The starting design was an antibody Fv that sat, heavy chain first, on the molybdopterin synthase sulfur carrier subunit from an unclassified Chloroflexota bacterium. All structures and binding effects here came from computation rather than measurement.

Target: MARLRIPTVLRPLAGGAAVVDVPAGSLGSLREAIRGGYPALAERVYGSDGRVREFVSVFVDGEDARDLGDDRPIGEGSEVVLLPAISGGA

Starting Fv: VH: QVQLLESGGGLVQPGRSLRLSCAASGFSFSNHVTHWVRQPPGKGLEWVSGSLSALRTTVYADSVKGRFTISRDSAKNSLHLQMNSLRVEDTALYYCAKIVRYLNPSYKQFIAIGIWGQGTMVTVSS VL: AIRMTQSPSSLSASVGDRVTITCRASQSISSFLNWYQQKPGKAPNLLIYAASRLQSGVPSRFSGSGSGTDFTLTISSLQPEDFATYYCQQGYTLPLTFGGGTKVEIK

The two are predicted to dock like this:
């Protein structure tokens, strides 16, 4: 299993969880797993085209998902981190 | 495949203006952060302008602040650098540069330049 | 702005040599230090990010180390294609700043 770390502001969309287990696989299968298990969270993170929305960041083992393809592996013990976009100022 | 292509360079007199363009393929400027970096002939690299994210205000190097402005045309998927009041010291090869963000184990973000364009040459002389 | 001091400014080496380049930041930048390779007439390419992580496609003879203010790029066995100019760059804060470069030349 890989771990999905959820920032405080998004936890209500995942039942209050700070960390949830997700299946190992790929970045694409991660998106579909989130869409299936946490549809409200998925709508906040992903657009209808599957791209990460501009007000959220997704990091896979420290790399920004915007720079990764759907076939990028997510292995056992991987960490996926959601971060909110920085608001308020320059 | 991700590529960047700059255009709009040329020879101009001091005090005049130029507008550089950066065209992207393989990604969208609406979703990615892009910077401008310049290199005077035979010299090192100097950062010109950019932002930390697509939602943040662009920051400019002190040497160009008030004279240079970045804008984005989402319909054409292009980034532009408007350069006003050009000086001889602005002479350089100008690169469009795609930023990649990384996260360290302490959940702090940092940036690197993952992809560079070929550059477009700007020469300011009388 | 954070000043980046790179040394040496140039060096001469032979194929097979071990080459070491250093970079010093004027304040701590944690591990947020990147290295670029630039060949004449070409744009720079990212070699190493986060002080020690190799960019995809970069040969394993390249390595980076350091944290805080002092960083090192090492080429364990210099190859003909490694003759280039190398730049360090802090990714910690804006404005981004680069070292002055190190030109690696054939002896």
């Amino acid at each position: 299993m890989a771990r999905l770390r959820i920032p405080t502001v998004l936890r209500p969309l995942a039942g209050g969880a700070a960390v949830v287990d997700v299946p190992a696989g790929s970045l694409g299968s991660l998106r579909e797993a989130i869409r299936g298990g946490y549809p409200a969270l998925a709508e906040r993170v992903y657009g209808s085209d599957g791209r990460v929305r501009e007000f959220v960041s997704v990091f896979v083992d420290g790399e920004d998902a915007r720079d990764l393809g759907d076939d990028r592996p997510i292995g056992e013990g991987s960490e996926v981190v959601l971060l909110p976009a920085i608001s308020g100022g320059a | 495949q991700v590529q960047l292509l700059e255009s709009g360079g040329g020879l101009v007199q001091p005090g005049r203006s130029l507008r550089l363009s950066c065209a992207a393929s393989g990604f969208s400027f609406s979703n990615h952060v892009t910077h401008w970096v310049r290199q005077p002939p035979g010299k090192g690299l100097e950062w010109v302008s950019g932002s930390l994210s697509a939602l943040r205000t662009t920051v400019y190097a002190d040497s160009v602040k008030g004279r240079f402005t970045i804008s984005r045309d989402s319909a054409k998927n292009s980034l532009h650098l408007q350069m006003n009041s050009l000086r001889v010291e602005d002479t350089a090869l100008y690169y469009c540069a795609k930023i990649v963000r990384y996260l360290n184990p302490s959940y702090k973000q940092f940036i690197a330049i993952g992809i560079w364009g070929q550059g477009t040459m700007v020469t300011v002389s009388s | 702005a954070i000043r980046m001091t790179q040394s040496p400014s140039s060096l001469s080496a032979s194929v097979g040599d071990r080459v070491t380049i250093t970079c010093r930041a004027s304040q701590s930048i944690s591990s947020f230090l990147n290295w670029y390779q630039q060949k004449p007439g070409k744009a720079p390419n990212l070699l190493i990010y986060a002080a020690s992580r190799l960019q995809s496609g970069v040969p394993s003879r390249f390595s980076g180390s350091g944290s805080g203010t002092d960083f090192t790029l090492t080429i364990s066995s210099l190859q003909p294609e490694d003759f280039a100019t190398y730049y360090c760059q802090q990714g910690y804060t804006l404005p981004l700043t680069f070292g002055g470069g190190t030109k690696v030349e054939i002896k």

Antibody residues carry H: or L: and are numbered sequentially along each chain; unprefixed residues are the target's. CDR-H3 lay across a hydrophobic strand surface formed by Phe59, Val81 and Leu83, with salt bridges to Asp64 and Asp67 alongside. CDR-H1 met Arg66, and CDR-H2 rested on Glu54 and Phe55. Each step mutated the incumbent, the best design so far.

Step 1 was H:Ser28Lys + H:Asn31Leu + H:Tyr107Ala + H:Gln109Gly. H:Asn31 had hydrogen-bonded to Arg66 and H:Tyr107 to Arg5 and Glu79, while H:Gln109 covered Phe59 and Leu83. These mutations were expected to lower affinity sharply. No reliable pose emerged, though stripping two CDR-H3 side chains plausibly cost packing.

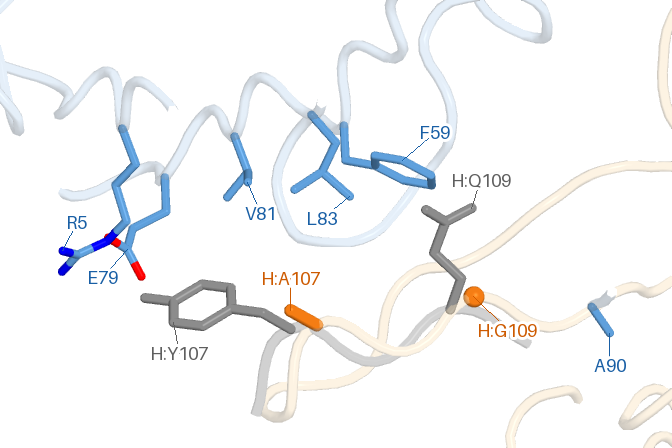
H:Tyr107Ala + H:Gln109Gly near Arg5, Phe59, Glu79 and Leu83, with old side chains gray, new ones orange and target residues blue. Here and below, any dashes link polar atoms that lie close in one sampled model; the text goes by what most predictions agree on, which may be fewer bonds.

Step 2, H:Ser28Val + H:Ser30Ala + H:Asn31Lys + H:Arg101Phe, changed CDR-H1 and the arginine that lay on Phe59 and paired with Asp64. Relative to the incumbent, it was predicted to bind far worse. Its placement was uncertain, leaving the missing salt bridge only a suspect.

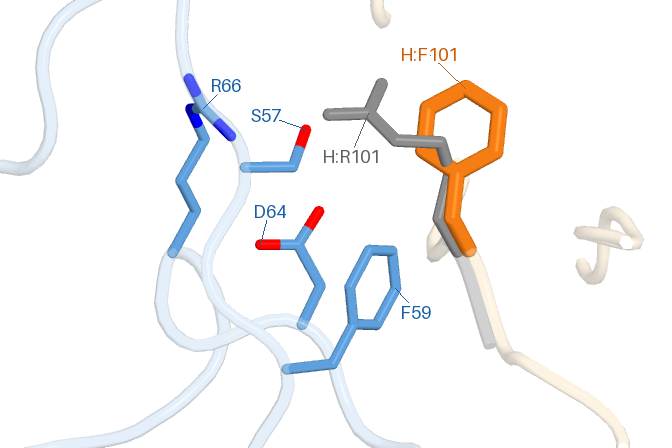
H:Arg101Phe overlaid on the earlier pose, beside Phe59, Asp64 and Arg66.

Step 3, H:Leu55Met + H:Thr57Ala + H:Ile99Leu + H:Arg101Tyr, replaced that arginine and the leucine against Glu54 and Phe55. This form was predicted to perform far worse. The methionine kept those contacts and the tyrosine reached Phe59 and Ile86, but both bonds to Asp64 vanished and the antibody shifted, suggesting a lost anchor.

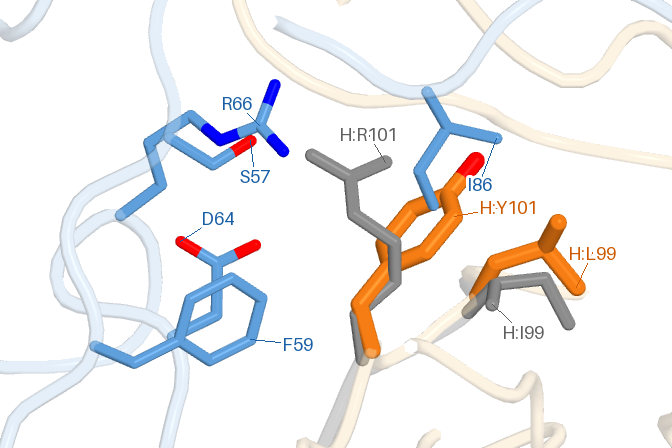
H:Arg101Tyr + H:Ile99Leu with Phe59, Asp64 and Ile86.

Step 4 brought H:Leu55Ile + H:Arg56Phe + H:Tyr102Val, at positions that had respectively covered Glu54 and Phe55, grazed Ile86 and leaned on Glu63. The combination greatly worsened modelled binding. Without a dependable pose, the cause stayed open.

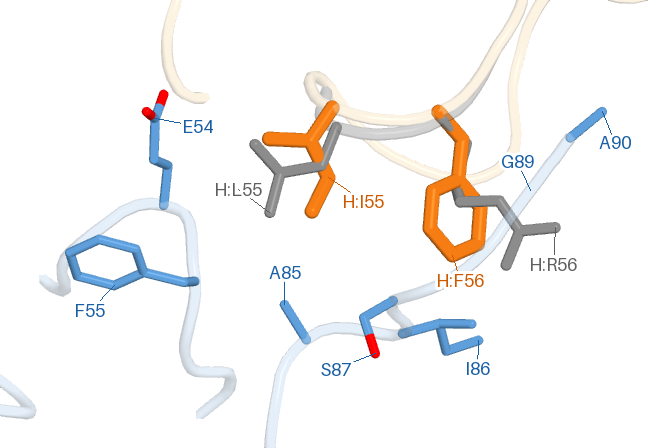
H:Leu55Ile + H:Arg56Phe overlaid on the earlier pose, near Glu54, Phe55 and Ile86.

Step 5 was H:Ile99Tyr + H:Leu103Gln. The isoleucine had brushed Asp67; the leucine sat among Phe59, Gly62, Val81 and Leu83. Predicted binding was much diminished, and no convincing complex formed. A polar amide probably suited that greasy patch poorly, although the bulky tyrosine may have contributed.

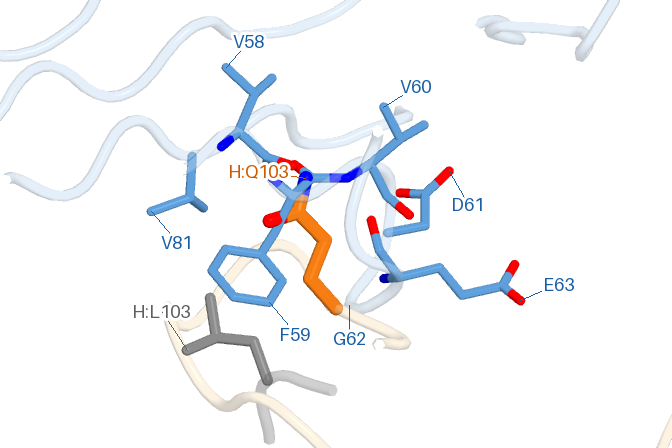
H:Leu103Gln overlaid on the earlier pose, by Phe59, Gly62 and Val81.

Step 6 was H:Asn31Tyr + H:Val100Ser. The asparagine's backbone had bonded to Arg66, and the valine lay against Asp67. The pair was expected to improve binding and became the incumbent. H:Tyr31 kept the backbone bond, packed against Arg51 and Arg66, and hydrogen-bonded to the Val52 backbone. H:Ser100 bonded to Asp67, giving that carboxylate a polar partner. Either could explain the gain.

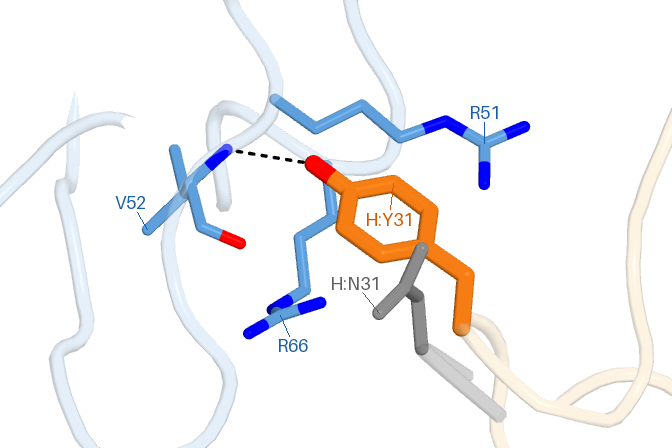
H:Asn31Tyr with Arg51, Val52 and Arg66.

Step 7, H:Lys98Leu + H:Arg101Lys + L:Tyr49Ala, changed the salt-bridge partners of Asp67 and Asp64, plus a framework tyrosine skimming Glu63. It was predicted to bind worse than the incumbent. H:Lys101 retained the packing and backbone bond, but both salt bridges disappeared, and a new one from L:Arg53 to Glu63 apparently could not compensate. Positive charge alone seemed insufficient to replace arginine's longer reach and forked tip.

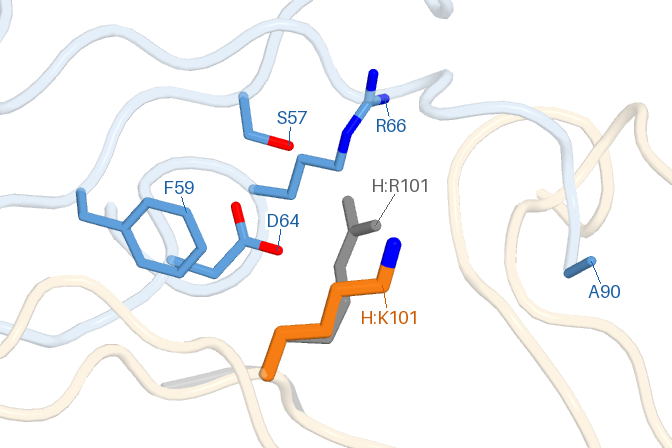
H:Arg101Lys with Phe59, Asp64 and Arg66.

Step 8, H:Tyr31Asp + H:Ser53Ile + H:Leu103Val, altered the tyrosine on Arg51 and Arg66, a free serine, and the leucine on the hydrophobic patch. This form was computed to perform far worse. H:Asp31 paired with Arg51 but released Val52 and Arg66, H:Val103 fell short of Val81 and Leu83, and H:Leu55 lost its packing. Those losses probably outweighed the new salt bridge.

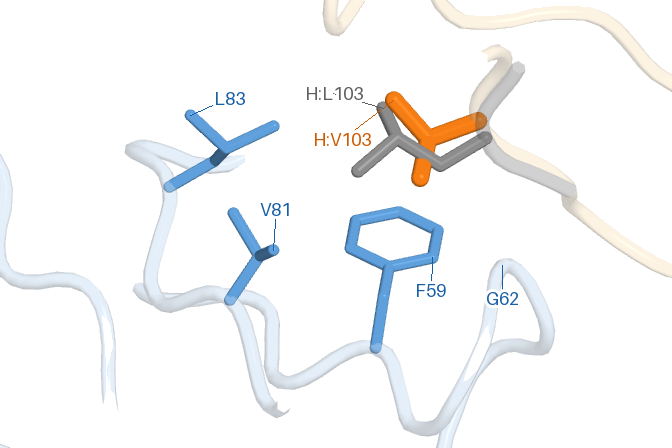
H:Leu103Val with Phe59, Gly62, Val81 and Leu83.

Step 9 brought H:Ala54Leu + H:Leu103Ile + H:Tyr107His, changing the same leucine, an alanine grazing Glu54, and the tyrosine bonded to Arg5 and Glu79. The set improved modelled binding and was carried forward. H:Ile103 kept Phe59, Gly62 and Val81; H:His107 gave up the hydrogen bonds and covered Val81 and Leu83; H:Leu54 only brushed Arg66. The patch may have been shared more comfortably, but the contacts did not clearly explain the gain.

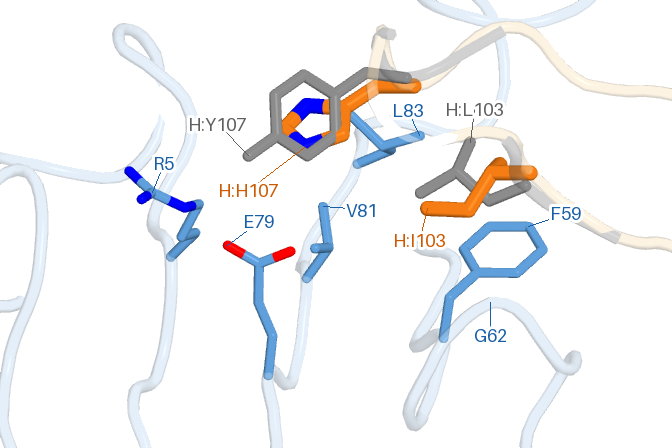
H:Leu103Ile + H:Tyr107His with Arg5, Phe59, Glu79, Val81 and Leu83.

Step 10 was H:His32Asp + H:Leu55Val + H:Ile103Leu + H:Lys108Gln. The histidine had rested on Arg66, the leucine on Glu54 and Phe55, and the isoleucine on the patch. Predicted binding was greatly diminished. H:Asp32 and H:Val55 lost contact, the pose moved, and H:Tyr31 let go of Arg51 and Val52. Since H:Leu103 had served earlier incumbents, the shortened side chains were likelier causes.

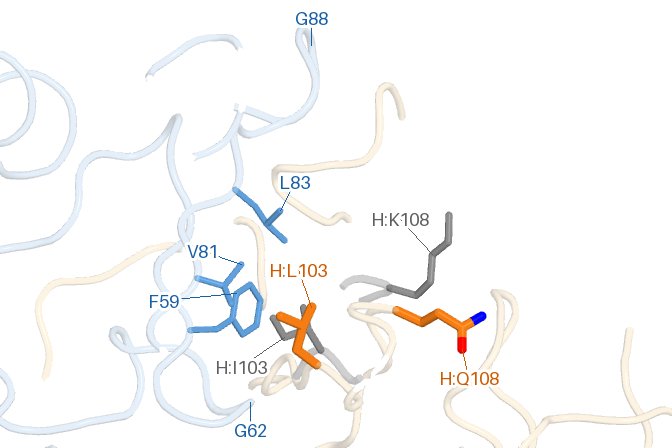
H:Ile103Leu + H:Lys108Gln with Phe59, Val81 and Leu83.

Step 11 was H:Ser30Asn + H:Ser53Asn + H:Gln109Leu + L:Tyr49Arg. Neither serine had a lasting contact, the glutamine lay on Phe59, and the tyrosine skimmed Glu63. The set was expected to improve binding and became the incumbent. H:Leu109 packed against Phe59 and Ala90, H:Asn53 bonded to the Ala85 backbone, and H:Leu55 gained Ile86. Together they probably held the target's C-terminal tail more closely.

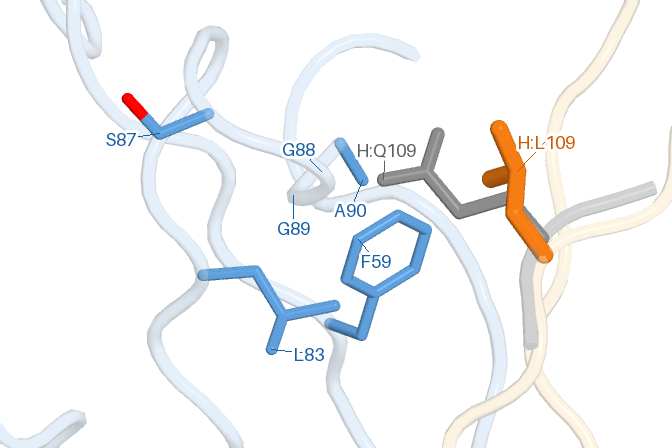
H:Gln109Leu with Phe59, Leu83 and Ala90.

Step 12, H:Tyr31Gln + H:Asn53Ser, replaced the tyrosine, by then resting only on Arg51, and the asparagine bonded to Ala85. It was expected to bind about the same, and the incumbent stayed. The glutamine still covered Arg51; the Ala85 bond went, while H:Arg101 gained packing on Ala90. Neither the ring nor that bond seemed essential here.

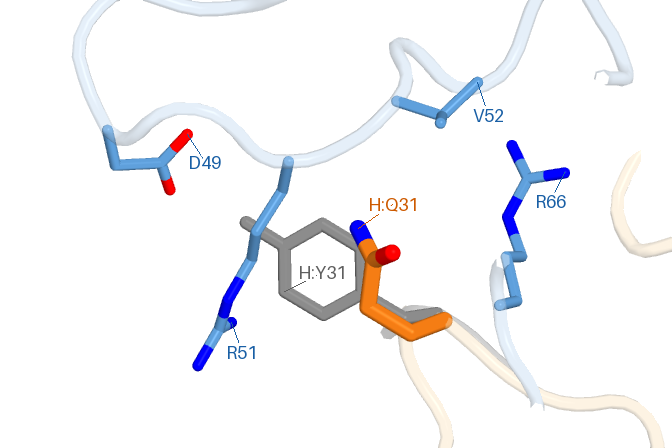
H:Tyr31Gln with Arg51, Val52 and Arg66.

Step 13, H:Ser100Asp + H:Tyr102Ile, changed a serine now just brushing Asp67 and the tyrosine on Glu63. This form was predicted to perform far worse. H:Asp100 put a negative charge beside Asp67, and H:Ile102 left Glu63, merely grazing Phe59 and Gly62. Repulsion and lost packing were both plausible causes.

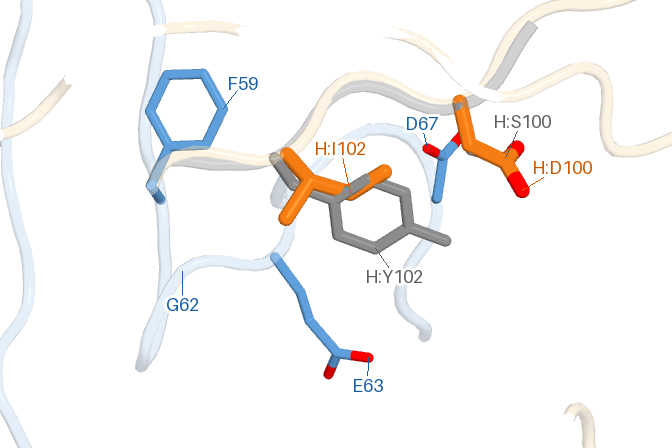
H:Ser100Asp + H:Tyr102Ile with Phe59, Glu63 and Asp67.

Step 14 brought H:Ser100Asp + H:Arg101Pro + H:Tyr102Trp + H:Leu109Lys, at positions facing Asp67, Asp64, Glu63 and Phe59 respectively. The combination severely worsened modelled binding and yielded no trustworthy pose. Proline lacks both arginine's charge and a backbone NH, so it probably disrupted the Asp64 anchor, though the new charges were also suspect.

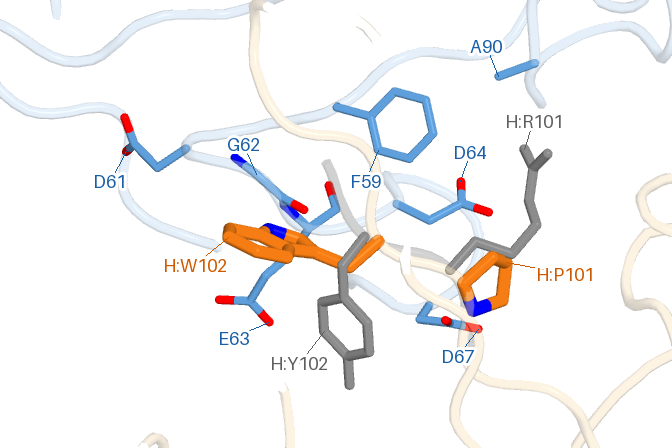
H:Arg101Pro + H:Tyr102Trp overlaid on the earlier pose, near Phe59, Glu63 and Asp64.

Step 15, H:Asn53Phe + H:Tyr102Leu + H:Ile103Gln, replaced the partners of Ala85, Glu63 and the hydrophobic patch. Predicted binding was sharply diminished. The pose was unresolved, but as in step 5, glutamine on a nonpolar surface was a likely contributor.

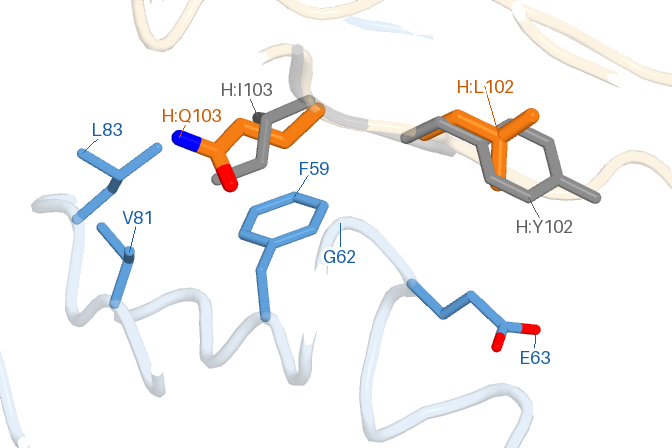
H:Tyr102Leu + H:Ile103Gln overlaid on the earlier pose, by Phe59, Glu63 and Val81.

The best design was therefore that of step 11, predicted to bind far better than the start. It carried H:Ser30Asn + H:Asn31Tyr + H:Ser53Asn + H:Ala54Leu + H:Val100Ser + H:Leu103Ile + H:Tyr107His + H:Gln109Leu + L:Tyr49Arg.

Final Fv: VH: QVQLLESGGGLVQPGRSLRLSCAASGFSFNYHVTHWVRQPPGKGLEWVSGSLNLLRTTVYADSVKGRFTISRDSAKNSLHLQMNSLRVEDTALYYCAKISRYINPSHKLFIAIGIWGQGTMVTVSS VL: AIRMTQSPSSLSASVGDRVTITCRASQSISSFLNWYQQKPGKAPNLLIRAASRLQSGVPSRFSGSGSGTDFTLTISSLQPEDFATYYCQQGYTLPLTFGGGTKVEIK

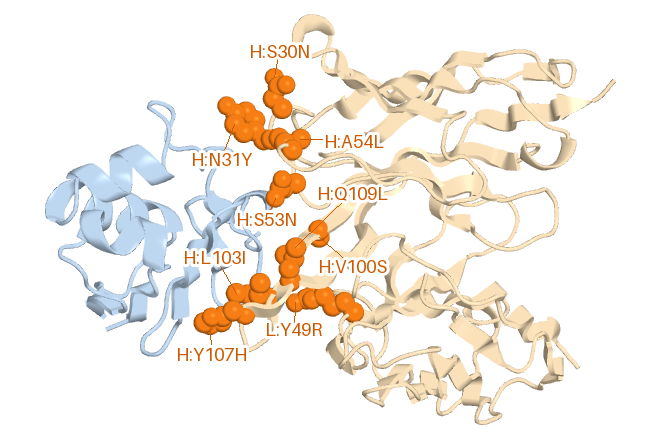
The final complex, target pale blue and antibody pale orange, with side chains that differ from the start as orange spheres.

Because mutations always came in groups, preferences at single positions remained inferences. The predictions favored a CDR-H3 that covered Phe59 and Val81 with substantial nonpolar side chains, H:Ile103 and H:Leu109, assisted by H:His107. Along the acidic edge they favored H:Arg101 on Asp64, H:Lys98 on Asp67, H:Tyr102 on Glu63, and a small neutral residue such as H:Ser100. Around that core, H:Leu55 covered Glu54, Phe55 and Ile86, H:His32 met Arg66, and either tyrosine or glutamine at H:31 served against Arg51. The predictions argued against glutamine or valine at H:103, an acid beside Asp67, shortening H:Leu55, and giving up the salt bridges to Asp64 and Asp67.